Designing a minibinder against a Streptomyces DUF6879 domain-containing protein

The binder covers a largely helical surface of a DUF6879 domain-containing protein from Streptomyces, along with neighbouring strands and loops. Acidic side chains are common there, mixed with aromatic, small nonpolar and a few basic ones.

Target sequence: MSQPPPPFAELLAQCSTSAMHLETRDAYAIGEEDQDLTAWRAGVLAAVEDRASWWGPFHDAVAEAVSRGVIVQRARVVSLPPTEYVRFEHACTPRNLAAGEEVRWLRRDQALGLLLPAHDFWIFDDKLVRWHHFGGNGAHLRDEVDECPVSAERAGRAFAAVWSRAVPHGEFILG

Starting binder, 65 residues: SIEEKMKKYLEKFTKIYLNPEKDEVDYDDYFDYSKSLGLEPEELVLFKKLLNQKFPGKTKSTYTR

Co-folded model of the target and the binder:
Amino acid sequence: MSQPPPPFAELLAQCSTSAMHLETRDAYAIGEEDQDLTAWRAGVLAAVEDRASWWGPFHDAVAEAVSRGVIVQRARVVSLPPTEYVRFEHACTPRNLAAGEEVRWLRRDQALGLLLPAHDFWIFDDKLVRWHHFGGNGAHLRDEVDECPVSAERAGRAFAAVWSRAVPHGEFILG
Amino acid sequence: SIEEKMKKYLEKFTKIYLNPEKDEVDYDDYFDYSKSLGLEPEELVLFKKLLNQKFPGKTKSTYTR
């Protein structure tokens, strides 16, 4: 019986220990980012200090979880030279940090030999995996919740392998 | 002024899209509305800022990335 996944904010609100996100694409076509991408291309992306210009429900959800002591981590595996999208993503990352995320970057050529899932994901409390499905053009198609212990173990292990090799945002040379 | 123009657009947006029972707006409606206006990048940044200031903690979104 097919059910839509719970809203992301609900999963994060129920999280008590950790929420970890692995991103492995060099480009995404996310409609919600179109305006920021346009602003960034025009040289007018709002400064991170001007919270009213960019702070939204996603950041509310993250900050609430962090206020409860939940560790929220994001790892990005990217190729160099970077795509335009990765440059934009890097420019926006101070917003994630301001909400309370820890963000690390790993060059794909330094990830050689790692066994990573085919899909991006969030994993909550090392138990519930939210898989992200993207089309070949990078468009977000749907998310899928997976509570299988084997999936959680594999996703957690993949995230840890990337995280241990990745460098914090402030130390990452975009090139 | 550009601020007065964006405030007028925000007023129109509110009349159309505000959920009166929850006193909330949806970012999907905002994205659709603002896209229909053909705003310049500086105008988009200001419009989003005014929206967030008007509805602090009273917006919702399906964005999860």
């Amino acid at each position: 019986m097919s059910q839509p996944p719970p809203p992301f904010a609900e999963l994060l609100a129920q999280c008590s220990t950790s929420a970890m996100h692995l991103e492995t694409r060099d480009a995404y076509a996310i409609g919600e980012e179109d305006q920021d991408l346009t602003a960034w291309r025009a040289g007018v992306l709002a400064a991170v200090e001007d919270r009213a210009s960019w702070w939204g429900p996603f950041h509310d959800a993250v900050a609430e979880a962090v206020s409860r002591g939940v560790i929220v981590q994001r790892a990005r595996v990217v190729s160099l030279p970077p795509t335009e999208y990765v440059r934009f993503e890097h420019a926006c990352t101070p917003r994630n940090l301001a909400a309370g995320e820890e963000v690390r970057w790993l060059r794909r050529d330094q990830a050689l030999g790692l066994l990573l899932p085919a899909h991006d994901f969030w994993i909550f409390d090392d138990k519930l995996v939210r898989w992200h499905h993207f089309g070949g053009n990078g468009a977000h198609l749907r998310d899928e919740v997976d509570e299988c212990p084997v999936s959680a173990e594999r996703a957690g292990r993949a995230f840890a392998a990337v995280w241990s090799r990745a460098v914090p945002h402030g130390e990452f040379i975009l090139g | 002024s550009i601020e007065e123009k964006m405030k007028k657009y925000l007023e129109k947006f509110t009349k159309i899209y505000l959920n009166p029972e929850k006193d909330e707006v949806d970012y999907d409606d905002y994205f659709d509305y603002s896209k229909s206006l053909g705003l310049e990048p500086e105008e988009l940044v200001l419009f989003k800022k005014l929206l967030n200031q008007k509805f602090p903690g009273k917006t919702k979104s399906t964005y999860t990335r």

Every structure here is computed, and every binding outcome is inferred from those structures rather than measured. Each trial makes its substitutions in the working design, the best binder up to that point.

1. Is the variant with Glu42 to Val and Gln53 to Glu a stronger binder than the starting design? Result: No, it is predicted to be weaker, and the starting design stays. In the binder's third helix, Glu42 lies against target Val44 and Gln53 against target Ala52. The variant cannot be placed reliably on the target, so its contacts are unknown and neither substitution can be singled out.

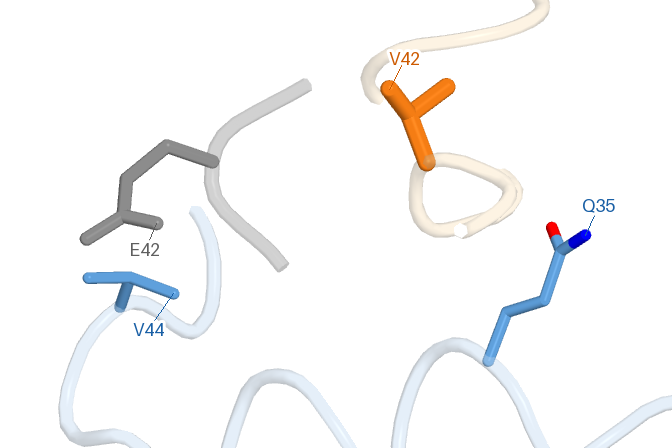
Glu42 to Val laid onto the earlier pose near target Gln35 and Val44, with the old side chain gray, the new one orange and target residues blue. Only one of the repeated predictions is pictured each time, with dashes for its possible hydrogen bonds; the discussion ignores those that don't recur across predictions.

2. Would one anticipate poorer binding with Ile2 to Met and Thr59 to Ile? Result: No, far better binding is predicted, and this becomes the working design. Binder position 2 has no steady target contact either way. In the binder's tail, Thr59 only grazes target Pro57, whereas Ile59 packs against it. Binder Tyr27 also gains packing with target Glu32, and binder Ser61 a hydrogen bond to it. A nonpolar side chain covering the proline ring is a plausible cause, though the substitutions are not tested separately.

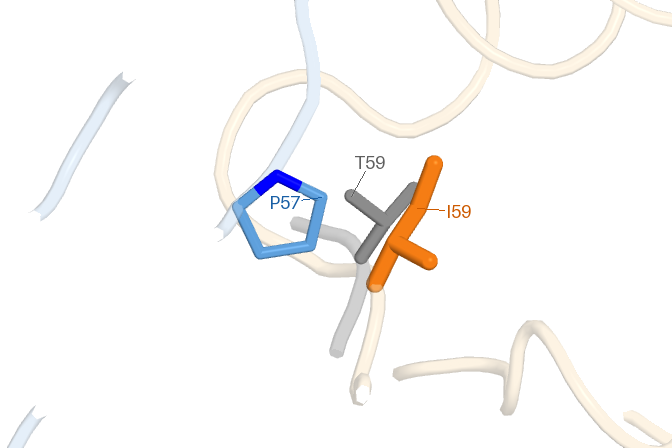
Thr59 to Ile beside target Pro57.

3. Would Phe31 to Leu with Leu44 to Arg compromise the binder's hold? Result: Yes, the predicted hold is far weaker, and both are dropped. Binder Phe31, in the second helix, rests on target Glu32 and Gln35, while binder Leu44 meets Gln35 from the third helix. No dependable pose emerges for the variant. Removing an aromatic face and adding a long, charged side chain may spoil this shared packing.

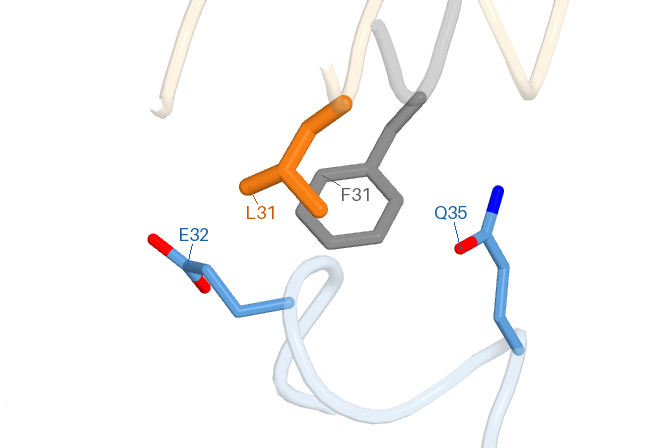
Phe31 to Leu beside target Glu32 and Gln35.

4. Before ordering Asn52 to Met with Ser61 to Leu, should one expect binding to suffer? Result: Yes, predicted binding suffers greatly, and neither is kept. Binder Asn52 hydrogen-bonds to the backbone of target Ala52, and binder Ser61 to target Glu32. Neither new side chain can replace those bonds. Met52 instead meets target Gly56 and Pro57, while Leu61 contacts target Ala9, Pro57 and Phe58 and forms backbone bonds with target Phe8 and Ala9. The binder shifts, and its Tyr30 and Phe31 leave target Gln35, a loss the new contacts apparently cannot offset.

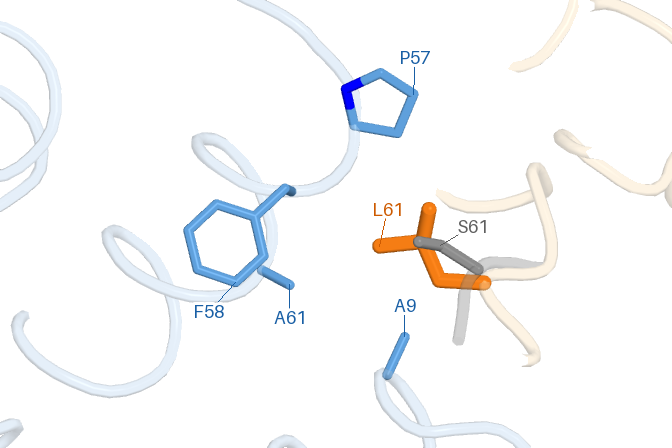
Ser61 to Leu near target Ala9, Pro57, Phe58 and Ala61, with the old binder laid onto the new pose.

5. If the binder carried Leu44 to Ser and Thr62 to Asp, would binding get stronger? Result: Yes, it is predicted to strengthen, and both enter the working design. Ser44 only brushes target Gln35, where leucine packs against it, and Asp62 gives up threonine's faint contact with target Glu32. Binder Arg65 gains a backbone hydrogen bond to target His21. The contacts at the substituted positions do not explain the gain.

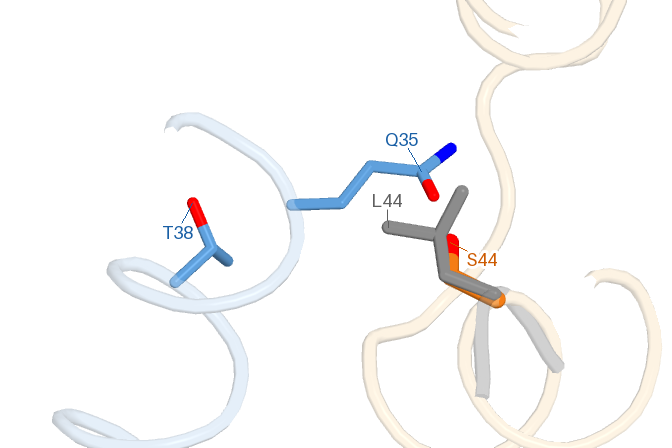
Leu44 to Ser beside target Gln35 and Thr38.

6. Does Tyr30 to Trp with Pro41 to Ile disrupt association with the target? Result: Yes, modelled association is severely disrupted, so the working design stands. Binder Tyr30 lies against target Gln35 and hydrogen-bonds to it, while binder Pro41, early in the third helix, fits against target Thr38 and Ala42. The variant's placement is uncertain. Tryptophan lacks tyrosine's hydroxyl and both replacements are bulkier, so a lost bond or crowding could be responsible.

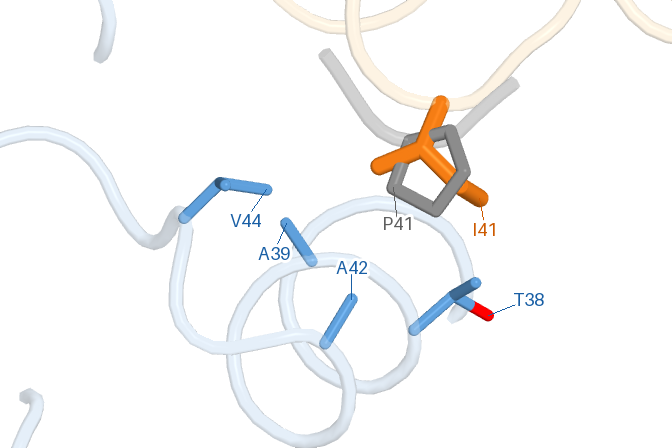
Pro41 to Ile among target Thr38, Ala39, Ala42 and Val44.

7. Is the variant with Asp28 to Ser and Ser44 to Ala a stronger binder than the working design? Result: No, it is predicted to be about equivalent and is not adopted. Ser28 removes a negative charge near target Glu32 but makes no steady contact, and Ala44, like serine, just skims target Gln35. Hydrogen bonds from binder Thr64 to target Asp143 and binder Arg65 to target His21 disappear, perhaps cancelling any relief from charge repulsion.

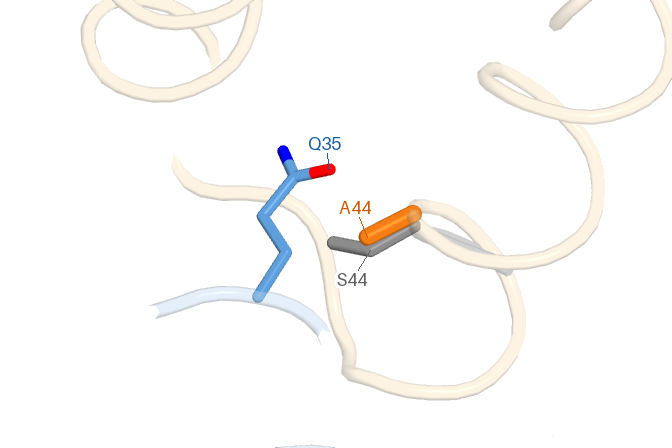
Ser44 to Ala beside target Gln35.

8. Would one anticipate poorer binding with Asp62 to Gly and Arg65 to Asn? Result: Yes, predicted binding is far weaker, and both are discarded. Neither residue at binder position 62 contacts the target steadily. The binder's terminal Arg65, however, forms salt bridges with target Glu23, Glu33 and Glu89, lies against target Tyr28, Ile30, Tyr85 and Phe134, and hydrogen-bonds to Tyr85. Short, neutral Asn65 scarcely reaches this site, and binder Ser61 and Thr64 lose bonds to target Glu32 and Asp143. Losing arginine is the likelier cause, although glycine may also loosen the tail.

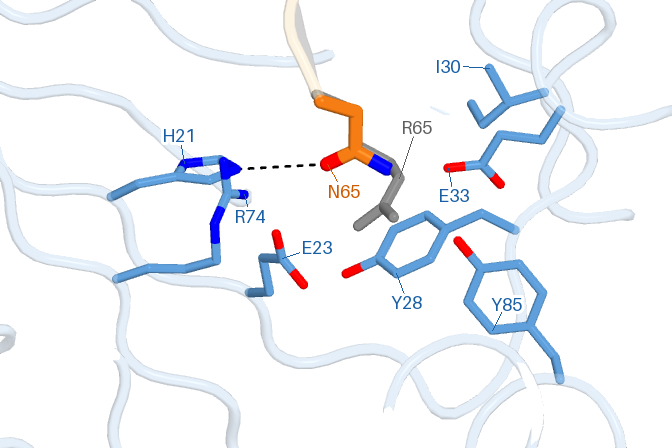
Arg65 to Asn among target His21, Glu23, Tyr28, Ile30, Glu33, Arg74 and Tyr85.

9. Would Asp28 to Ser with Ser61 to Val compromise the binder's hold? Result: Yes, a large loss is predicted, and neither is kept. Ser28 again has no steady partner. Val61 still meets target Pro57 but has no hydroxyl for target Glu32. Binder Tyr30 and Phe31 lose packing with target Gln35, as does binder Tyr63 with target Ile30, and binder Lys48 nears the like charge of target Arg95. Since Ser28 also appears in the neutral trial 7, suspicion falls on Val61.

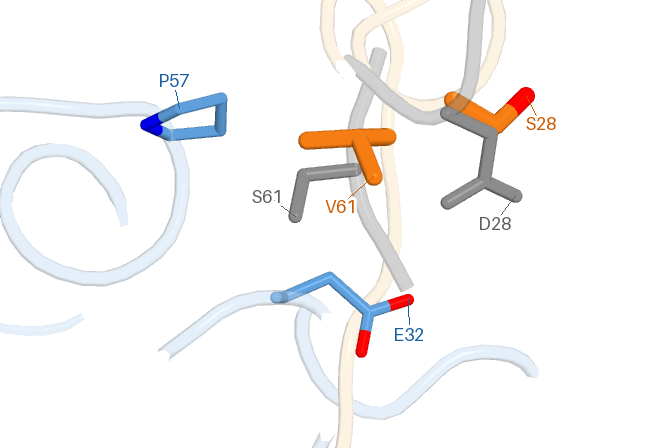
Ser61 to Val and Asp28 to Ser with target Glu32 and Pro57.

10. Before ordering Lys49 to Tyr with Ser61 to Gly, should one expect binding to suffer? Result: Yes, computed binding is far worse, and the working design stays. Binder Lys49 lies along target Asp50, Ala52 and Ser53, forming a salt bridge with the aspartate. Tyrosine lacks that charge, and glycine lacks the hydroxyl that bonds to target Glu32. Either loss could matter, but the variant has no trustworthy pose to inspect.

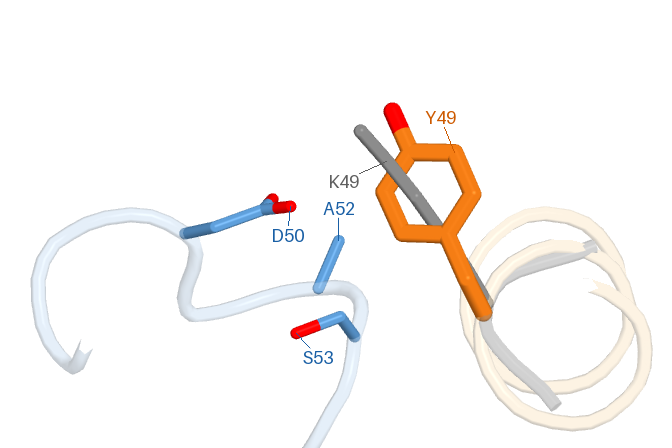
Lys49 to Tyr beside target Asp50, Ala52 and Ser53.

11. If the binder carried Val45 to Trp and Tyr63 to Phe, would binding get stronger? Result: No, it is predicted to weaken sharply, and both are dropped. Binder Val45 lightly touches target Ala39, Val44 and Ala46. Binder Tyr63 nestles among target Ile30, Glu32, Glu33 and Phe58, hydrogen-bonding to Glu33. The variant finds no convincing placement. Tryptophan may be too large, or the tyrosine hydroxyl may be needed.

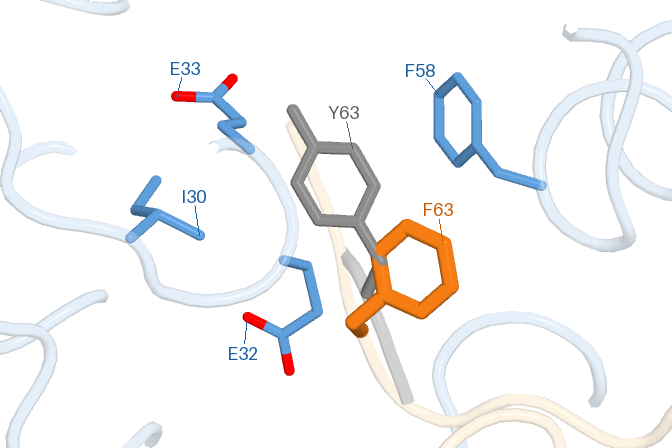
Tyr63 to Phe among target Ile30, Glu32, Glu33 and Phe58.

12. Does Glu42 to Lys with Arg65 to Leu disrupt association? Result: Yes, predicted association weakens, and neither is retained. Lys42 keeps the contact with target Val44 despite the reversed charge. Leu65 packs against target Ile30, His132 and Phe134 and keeps a backbone bond to target Arg74, but arginine's salt bridges vanish, as does the bond from binder Ser61 to target Glu32. Nonpolar packing seems an incomplete replacement for charge pairing here.

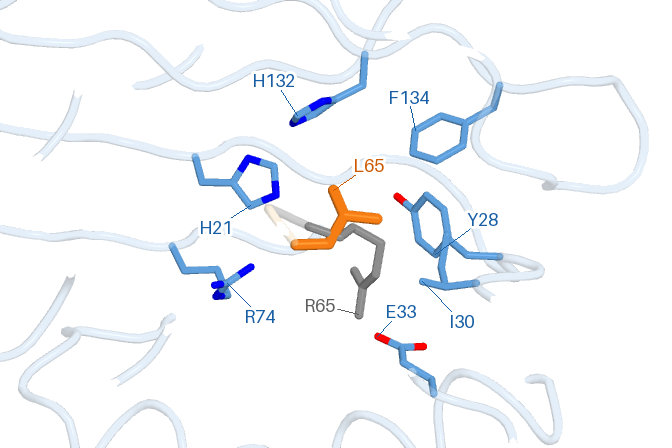
Arg65 to Leu among target His21, Tyr28, Ile30, Glu33, Arg74, His132 and Phe134.

13. Is the variant with Met6 to Leu and Ser44 to Ala a stronger binder than the working design? Result: Yes, it is predicted to be stronger, and both are carried forward. Position 6, in the binder's first helix, has no steady target contact before or after. Ala44 now packs against target Gln35, while binder Arg65 loses its backbone bond to target His21. Alanine suits a helix better than serine, but it also appears in the neutral trial 7, so Leu6 may contribute through the binder's own fold.

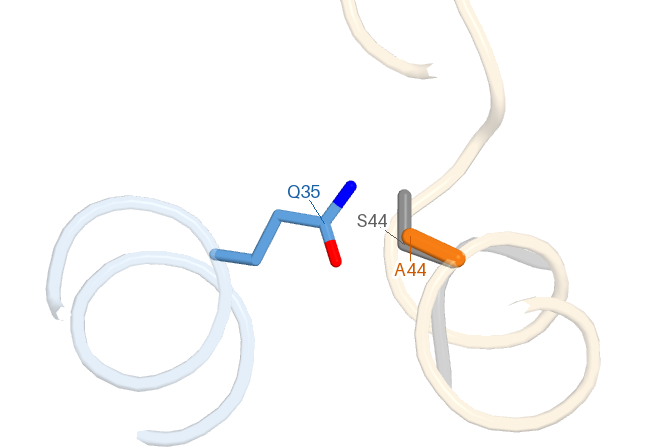
Ser44 to Ala next to target Gln35.

14. Would one anticipate poorer binding with Val45 to Thr and Gln53 to Leu? Result: Yes, computed binding is much weaker, and the working design is unchanged. Thr45, like valine, only grazes target Ala39, Ala46 and Ser53, and Leu53 keeps glutamine's contact with target Ala52. Elsewhere, binder Pro41 gains packing with target Ala39, but binder Tyr30 loses its hydrogen bond to target Gln35 and binder Lys49 its packing with target Asp50. These modest changes do not fully explain so large a drop.

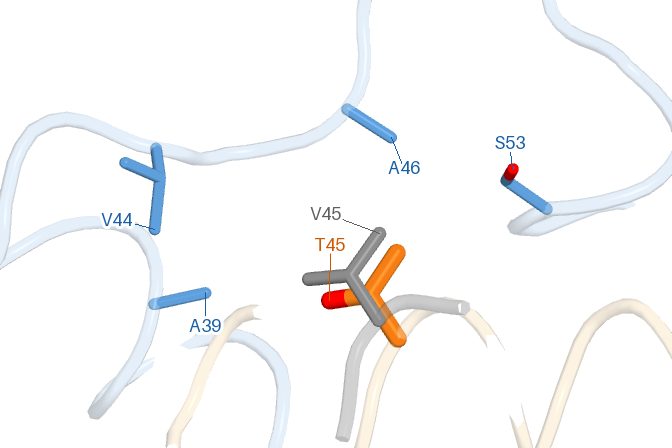
Val45 to Thr among target Ala39, Val44, Ala46 and Ser53.

15. Would Tyr30 to Asp with Lys48 to Ser compromise the binder's hold? Result: Yes, the modelled hold is far poorer, and both are rejected. The substitutions remove a ring that rests on target Gln35 and a lysine that forms a salt bridge with target Asp36. They also make the binder more negative opposite an acidic helix. Repulsion is plausible, though no reliable pose is available to show it.

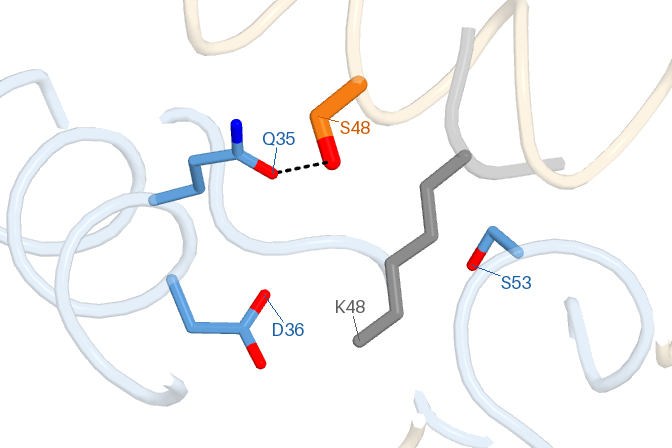
Lys48 to Ser near target Gln35, Asp36 and Ser53.

16. Before ordering Tyr30 to Leu with Phe31 to Leu, should one expect binding to suffer? Result: Yes, predicted binding falls steeply, and neither is kept. Both binder rings lie against target Gln35, with Tyr30 adding a hydrogen bond and Phe31 also covering target Glu32. The variant cannot be positioned with confidence. Leucine is nonpolar but has no flat face or hydroxyl, suggesting that hydrophobicity alone is insufficient here.

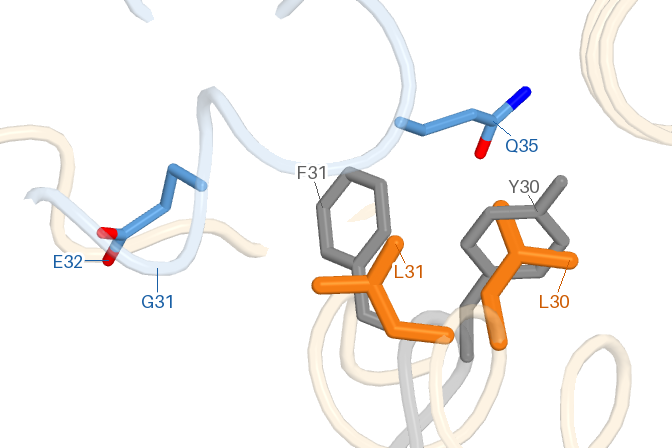
Phe31 to Leu and Tyr30 to Leu beside target Gly31, Glu32 and Gln35.

The best design overall comes from trial 13. Relative to the start, it carries Ile2 to Met, Met6 to Leu, Leu44 to Ala, Thr59 to Ile and Thr62 to Asp. Its predicted binding is far better, and its interface is modelled with confidence.

Final sequence: SMEEKLKKYLEKFTKIYLNPEKDEVDYDDYFDYSKSLGLEPEEAVLFKKLLNQKFPGKIKSDYTR

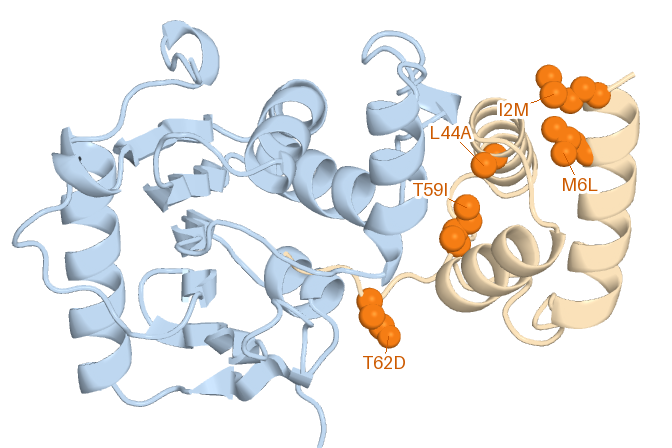
The whole final complex, with the target pale blue, the binder pale orange and side chains that differ from the start as orange spheres.

What does this target want from a binder? Substitutions come in pairs throughout, so preferences at single positions are inferences. In the binder's tail, the predictions favor Arg65 reaching target Glu23, Glu33 and Glu89, Tyr63 offering a ring and hydroxyl at target Glu33, small polar Ser61 bonding to target Glu32, and nonpolar Ile59 covering target Pro57.

On the binder's helices, they favor aromatic Tyr30 and Phe31 with a small Ala44 around target Gln35, positive Lys48 and Lys49 opposite target Asp36 and Asp50, Asn52 bonding to the target backbone, and compact Pro41 and Val45. They disfavor variants that trade the rings for aliphatic or acidic side chains, remove those positive charges, or replace Ser61, even when new nonpolar contacts appear in return.